The target was a DUF4142 domain-containing protein from Burkholderiales.

Target sequence: MRVQTLRCATLVLALMFGGPAFADKLAEGDQEFLEQAAQNGLAEQSASRLALTKARDQRVRDFAQRMVDEHARVDTELQTLARSKDYTPPKEPSMLQKGKELLIANLGDESFDRRYVSQMGVEAHESNVRLFEAAAREARDPDVKAFATKHLPALRDHLETARTLMETVNPARTIEGKR

Starting minibinder sequence: VPLLDIDENDPGARPQVEGLIAFYEHQRRVTIRNIRQARDGNPRRLYIQILEIIDDVLGDLRRKLARV

Backbone model:
Amino acid sequence: MRVQTLRCATLVLALMFGGPAFADKLAEGDQEFLEQAAQNGLAEQSASRLALTKARDQRVRDFAQRMVDEHARVDTELQTLARSKDYTPPKEPSMLQKGKELLIANLGDESFDRRYVSQMGVEAHESNVRLFEAAAREARDPDVKAFATKHLPALRDHLETARTLMETVNPARTIEGKR
Amino acid sequence: VPLLDIDENDPGARPQVEGLIAFYEHQRRVTIRNIRQARDGNPRRLYIQILEIIDDVLGDLRRKLARV
């Protein structure tokens, strides 16, 4: 009698707590954020590794080392978060981002530093800041929103540093025009 | 090996540089077509950035052509 009562109570408990498991799939917008954030971070790391060997300006190489290190940490956190949500983010940049890097790799010494800083330093971070700002406001998963919020200050600092560095790698006309 | 690492004193340098210019002029036309066909937003911005880099490469090659 008691064993049957325990089995009946267990079955009822299972029905109350063990209803069909809906995979809490990330909303499409949250998945798109994680996908783009992963690709952007991987593209930044890849281009910055190239700059460690190809950039002529030591300040550009120092910036590139910082980008490799800091975006690798962000990517590790992103991968851990995504796996906890049953989502596998990209492990490579997009095809267009790869193509862009190949073109940058073919620049001569005089053009490489300027174009790396302008496109991977400034323009890529402007896009990434907008992406993270949107997710910090609009992500539906609270862990995705927290991730975007957490990393946004560092991305803004990267952008500010890159804008300052851009003045250094392209100074020629600013001296005469900016008094 | 970077494509722009051509020895200016090599007797074969000029036709190599001219061939690369023709190749990147073709890639430039393709990229402009892709800009026109791309969706607004991130895809179009990436193609515009690619066009800017192609123009830098062509600039470097044309300066090198003047020296060979």

All structures and binding outcomes here were predicted from models of the interface, not measured.

## Variant 1: positions 4 and 57

The binder's leucine 4 was changed to aspartate and valine 57 to leucine. Leu4, in a loop, had rested against target Leu107; Val57, on helix 2, had grazed target Leu103 and Leu107. Adding these substitutions was predicted to make binding far tighter, and the variant became the incumbent, the best design so far.

Asp4 hydrogen-bonded to the backbone of target Asp109 despite their like charges, and Leu57 settled against target Leu103, Asn106 and Leu107, while binder Leu3 and Ile54 lost packing. The longer leucine plausibly covered the hydrophobic surface better, but neither substitution was tested alone.

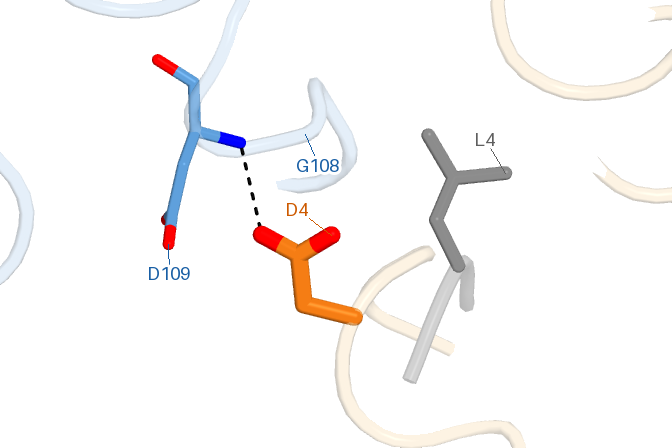
Leucine 4 (gray) to aspartate (orange) beside target Gly108 and Asp109 (blue), with the old binder laid onto the new pose. The close-ups each come from a single predicted structure, whose polar contacts are dashed; a bond that most other predictions lack is treated as absent in the text.

## Variant 2: positions 45 and 60

On binder helix 2, arginine 45 was changed to glutamine and aspartate 60 to glutamine. Arg45 had lain near the like-charged target Arg130; Asp60 had hydrogen-bonded to target Ser111 and the Gly108 backbone. The computed verdict was strongly destabilizing for binding.

No reliable binding mode emerged. Losing a carboxylate, a strong hydrogen-bond acceptor, may have outweighed any relief of repulsion.

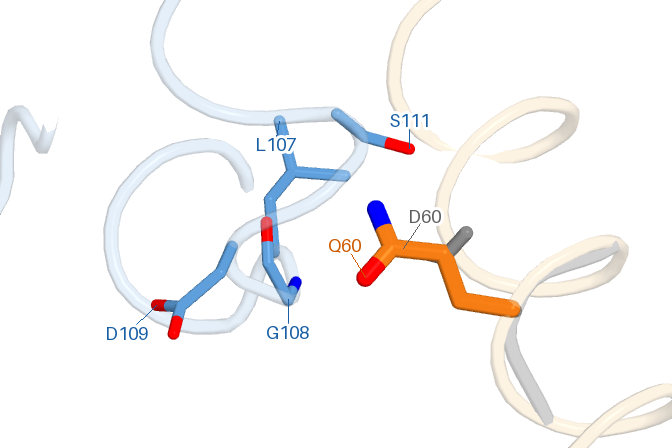
Aspartate 60 to glutamine, overlaid on the incumbent's pose near target Gly108 and Ser111.

## Variant 3: positions 4 and 53

The binder's aspartate 4 was changed to histidine and isoleucine 53 to phenylalanine. Asp4 had bonded to the target's Asp109 backbone; Ile53, on helix 2, had nestled among target Lys100, Leu103, Ile104, Leu107, Arg115 and Gln119. For this variant, predicted affinity fell far below the incumbent's.

The binder could not be placed with confidence. An aromatic ring was probably too bulky for so enclosed a site.

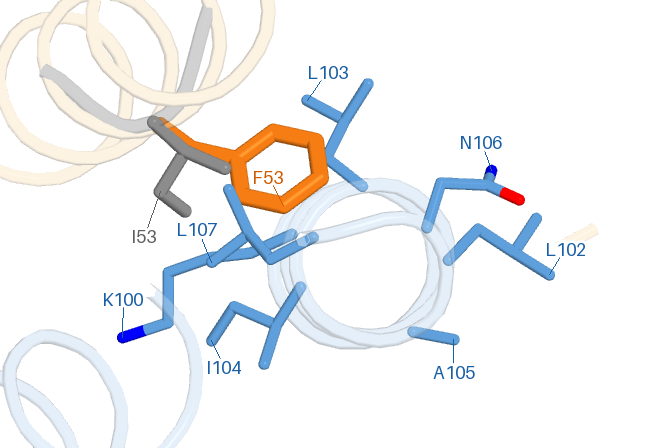
Isoleucine 53 to phenylalanine, overlaid on the incumbent's pose near target Leu103, Ile104 and Leu107.

## Variant 4: positions 2 and 50

The binder's proline 2 was changed to aspartate and isoleucine 50 to lysine. Pro2, in the loop, had brushed target Ala105 and Asn106; Ile50, on helix 2, had leaned on target Lys100 and Leu103. Under these substitutions, modelled affinity went down sharply.

No dependable complex resulted, perhaps because Lys50 brought positive charge to a nonpolar contact beside a target lysine.

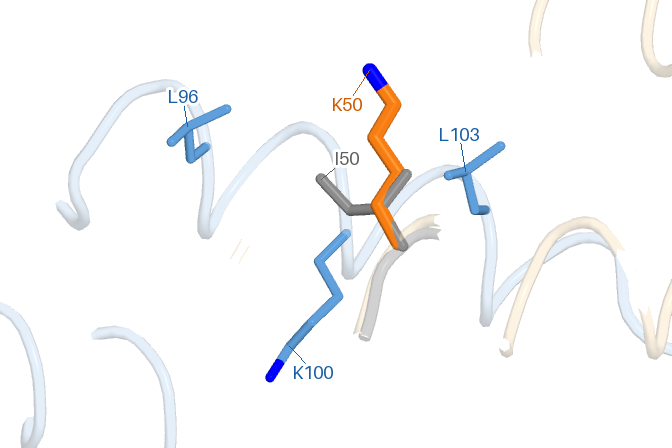
Isoleucine 50 to lysine, overlaid on the incumbent's pose near target Leu96, Lys100 and Leu103.

## Variant 5: positions 4 and 52

The binder's aspartate 4 was changed to histidine and glutamate 52 to tryptophan. Asp4 had bonded to target Asp109; Glu52, on helix 2, had formed a salt bridge with target Arg115 and a hydrogen bond with Gln119, close to the acidic Glu123. In the model, this variant seemed to bind less strongly than the incumbent.

His4 held no steady contact, Trp52 only skimmed the glutamate's former neighbours, and binder Val1 lost a backbone hydrogen bond to target Asn106. The missing polar interactions probably explained the decline.

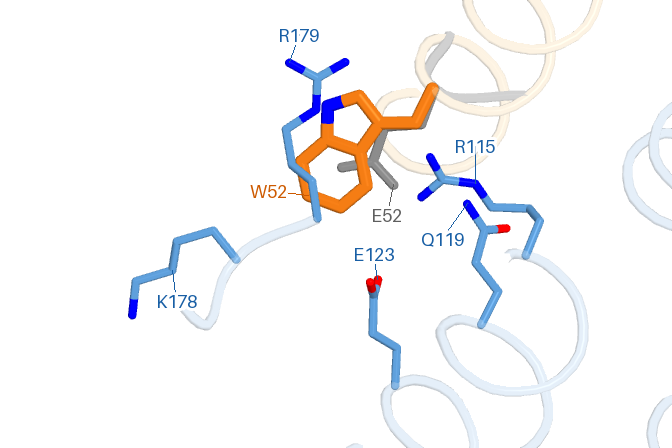
Glutamate 52 to tryptophan near target Arg115, Gln119 and Glu123.

## Variant 6: positions 45 and 60

The binder's arginine 45, near target Arg130, was changed to tyrosine, and aspartate 60, bonded to target Gly108 and Ser111, to valine. Adding this pair was predicted to make binding much weaker.

The binder's position became uncertain. Valine's side chain could not accept hydrogen bonds, a likely cost, though the tyrosine may have contributed.

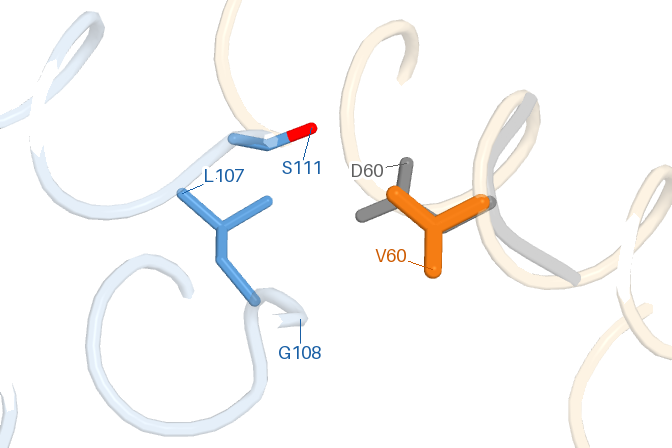
Aspartate 60 to valine, overlaid on the incumbent's pose near target Gly108 and Ser111.

## Variant 7: positions 42 and 53

On binder helix 2, asparagine 42 was changed to valine and isoleucine 53 to valine. Asn42 had scarcely reached target Gln36; Ile53 had occupied the site around target Leu103 and Ile104. The computed verdict was stabilizing for binding, and both substitutions passed into the incumbent.

Val42 remained peripheral. Val53 kept its packing with target Leu103, Ile104, Leu107 and Arg115 but gave up Lys100 and Gln119. A smaller side chain may have fitted more comfortably, although the contacts did not explain the gain or assign it to either valine.

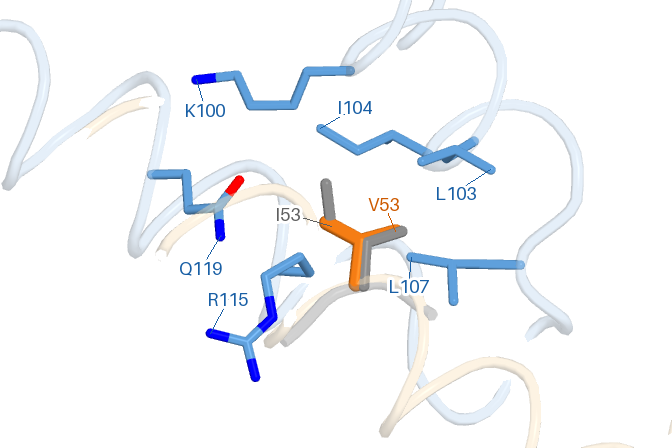
Isoleucine 53 to valine among target Leu103, Ile104, Leu107 and Arg115.

## Variant 8: position 53

The binder's valine 53, seated against target Leu103, Ile104, Leu107 and Arg115, was changed to glutamate. For this variant, predicted affinity fell steeply relative to the incumbent.

No credible binding mode remained. Burying a carboxylate among aliphatic side chains probably cost more than the nearby arginine could repay.

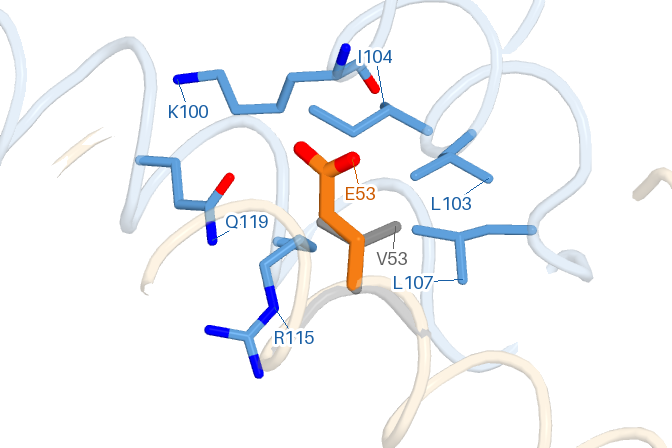
Valine 53 to glutamate, overlaid on the incumbent's pose near target Leu103, Ile104, Leu107 and Arg115.

## Variant 9: positions 52 and 60

The binder's glutamate 52 was changed to lysine and aspartate 60 to histidine. Glu52 had paired with target Arg115; Asp60 had bonded to target Gly108 and Ser111, near Glu110. Under these substitutions, expected affinity went far down.

The complex could not be modelled reliably. Lys52 would presumably have repelled the arginine, and histidine may have replaced the carboxylate poorly.

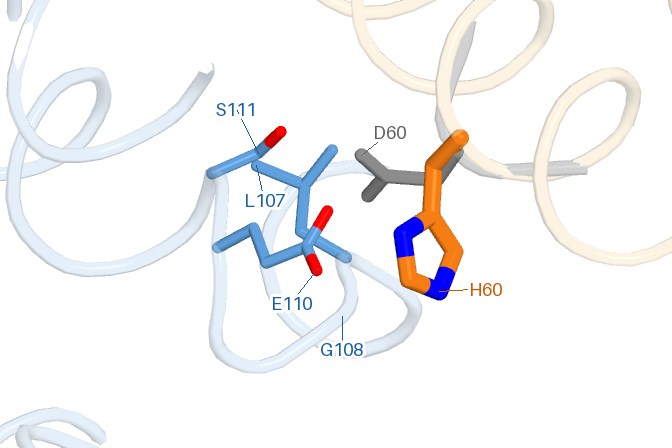
Aspartate 60 to histidine, overlaid on the incumbent's pose near target Gly108, Glu110 and Ser111.

## Variant 10: positions 3 and 57

The binder's leucine 3 was changed to glutamine and leucine 57 to arginine. Leu3, in the loop, had lightly touched target Asn106 and Gly108; Leu57 had covered target Leu103, Asn106 and Leu107. By prediction, the variant seemed to bind far less strongly than the incumbent.

No trustworthy placement emerged, plausibly because arginine put a charge against the two target leucines.

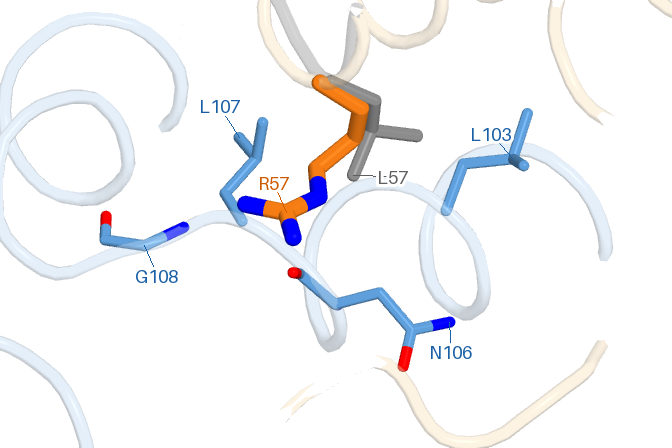
Leucine 57 to arginine, overlaid on the incumbent's pose near target Leu103, Asn106 and Leu107.

## Variant 11: positions 50 and 60

The binder's isoleucine 50, against target Lys100 and Leu103, was changed to asparagine, and aspartate 60, bonded to target Gly108 and Ser111, to threonine. Adding both was expected to weaken binding greatly.

The bound geometry was unresolved. Lost hydrophobic packing, the lost carboxylate or both could have been responsible.

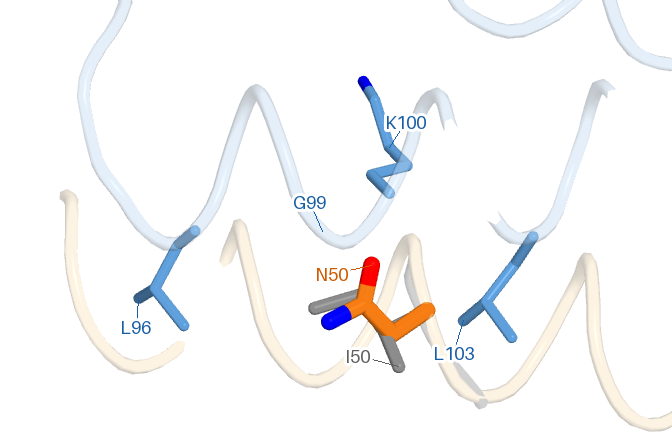
Isoleucine 50 to asparagine, overlaid on the incumbent's pose near target Lys100 and Leu103.

## Variant 12: positions 42 and 49

The binder's valine 42 was changed to histidine and glutamine 49 to tyrosine. Val42 had grazed target Gln36; Gln49, on helix 2, had hydrogen-bonded to target Lys100, Gln119 and Glu123. The computed verdict was severely destabilizing for binding.

No convincing complex was found. Tyrosine probably could not reproduce the bonds of a compact amide serving as both donor and acceptor, although His42 was not tested separately.

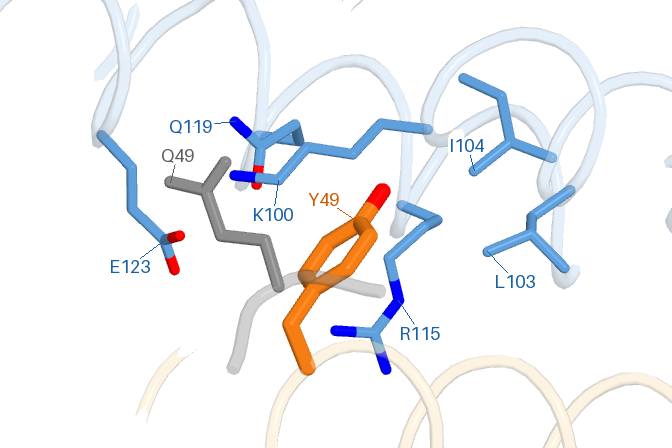
Glutamine 49 to tyrosine near target Lys100, Gln119 and Glu123.

## Variant 13: position 52

The binder's glutamate 52, partner to target Arg115 and Gln119, was changed to tryptophan, this time alone. For this variant, modelled affinity fell far below the incumbent's.

The binder shifted, Trp52 found no lasting contact, and binder Asp56 lost its salt bridge to target Arg114. The glutamate had apparently helped hold the helix in register.

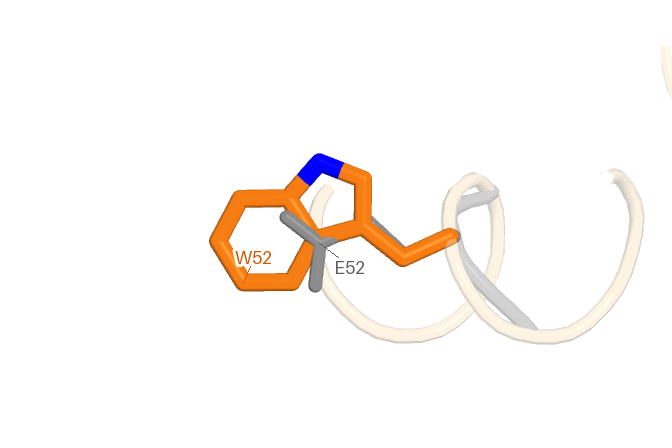
Glutamate 52 to tryptophan, with the old binder laid onto the new pose and no target residue near enough to draw.

## Variant 14: position 4

The binder's aspartate 4, bonded to the target's Asp109 backbone, was changed to histidine alone. Under this substitution, predicted affinity held about steady, and the incumbent kept Asp4.

His4 lay against target Asn106 instead. This tolerance suggested that Phe53 and Trp52 had caused the losses in variants 3 and 5.

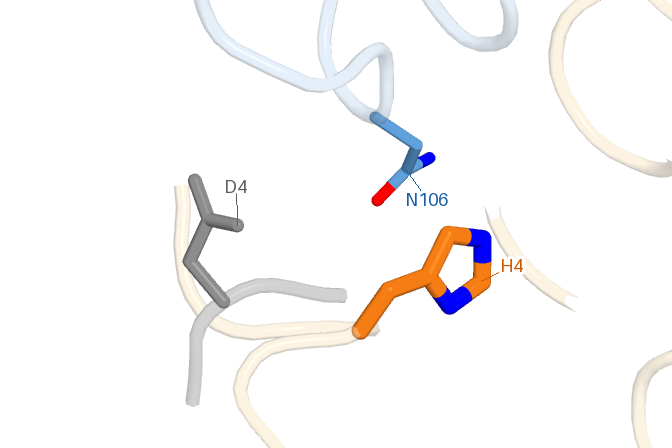
Aspartate 4 to histidine near target Asn106, with the old binder laid onto the new pose.

## Variant 15: position 3

The binder's leucine 3, in glancing contact with target Asn106 and Gly108, was changed to valine. In the model, this variant seemed to bind more strongly than the incumbent, and replaced it.

Val3 formed a backbone-to-backbone hydrogen bond with target Asn106, which also gained a bond from Tyr24 on binder helix 1. Binder Asp4 now rested against target Gly108. The β-branched valine may have favored an extended loop conformation suited to these contacts.

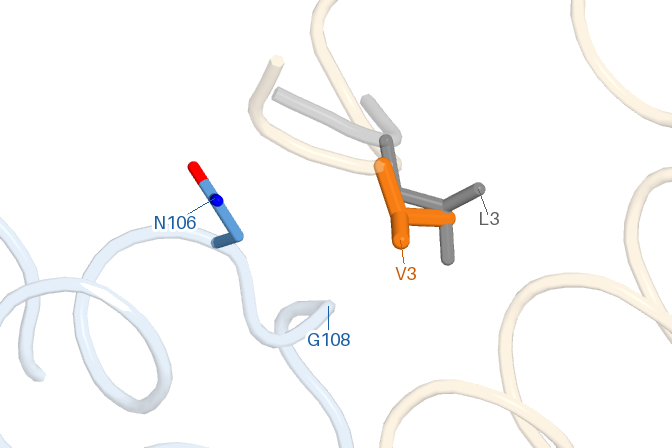
Leucine 3 to valine near target Asn106 and Gly108.

## Variant 16: positions 45 and 60

The binder's arginine 45, beside target Arg130, was changed to histidine, and aspartate 60, bonded to target Gly108 and Ser111, to leucine. Adding these was predicted to make binding far weaker.

No reliable arrangement emerged. Leucine resembled aspartate in shape but presumably left its polar partners unsatisfied; the histidine's share remained unknown.

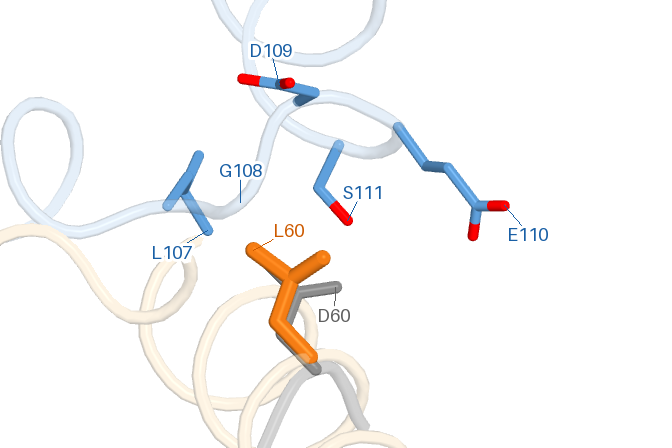
Aspartate 60 to leucine, overlaid on the incumbent's pose near target Gly108 and Ser111.

## Variant 17: position 60

The binder's aspartate 60, bonded to target Gly108 and Ser111, was changed to glutamate. The computed verdict was roughly neutral for binding, and Asp60 stayed.

Glu60 preserved those hydrogen bonds, added one to the target's Ser111 backbone and lay along target Leu107, Gly108 and Glu110. The carboxylate apparently mattered more than chain length or extra contacts.

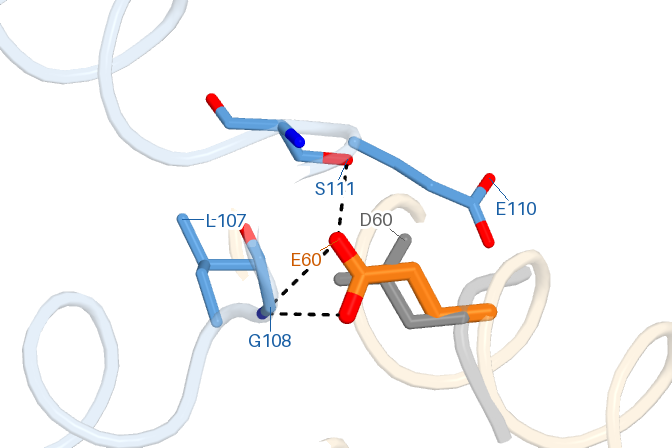
Aspartate 60 to glutamate near target Leu107, Gly108, Glu110 and Ser111.

## What the predictions favored

The best design was variant 15, predicted to bind far more tightly than the start. It carried leucine 3 to valine, leucine 4 to aspartate, asparagine 42 to valine, isoleucine 53 to valine and valine 57 to leucine.

Final sequence: VPVDDIDENDPGARPQVEGLIAFYEHQRRVTIRNIRQARDGVPRRLYIQILEVIDDLLGDLRRKLARV

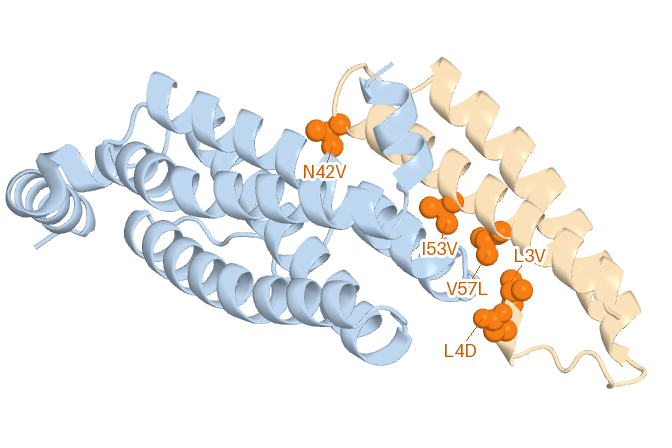
The final complex, with the target pale blue, the binder pale orange and the substituted side chains as orange spheres.

The predictions favored an aliphatic stripe on binder helix 2, with Ile50, a compact Val53 and Leu57 covering the target patch of Leu103, Ile104 and Leu107. Binder Leu46 and Tyr47 extended the packing to target Leu96 but were never varied. Around this core, the preferred groups were polar: an amide at 49, acids at 52 and the untested 56 facing target Arg115, and either acid at 60 for target Gly108 and Ser111. In the binder's loop, valine was preferred at 3, while 4 accepted aspartate or histidine.

The clearest things to avoid were an acid at 53 and tryptophan at 52. Paired substitutions also argued, less directly, against polar or charged residues at 50 and 57, aromatic rings at 49 and 53, and losing the carboxylate at 60.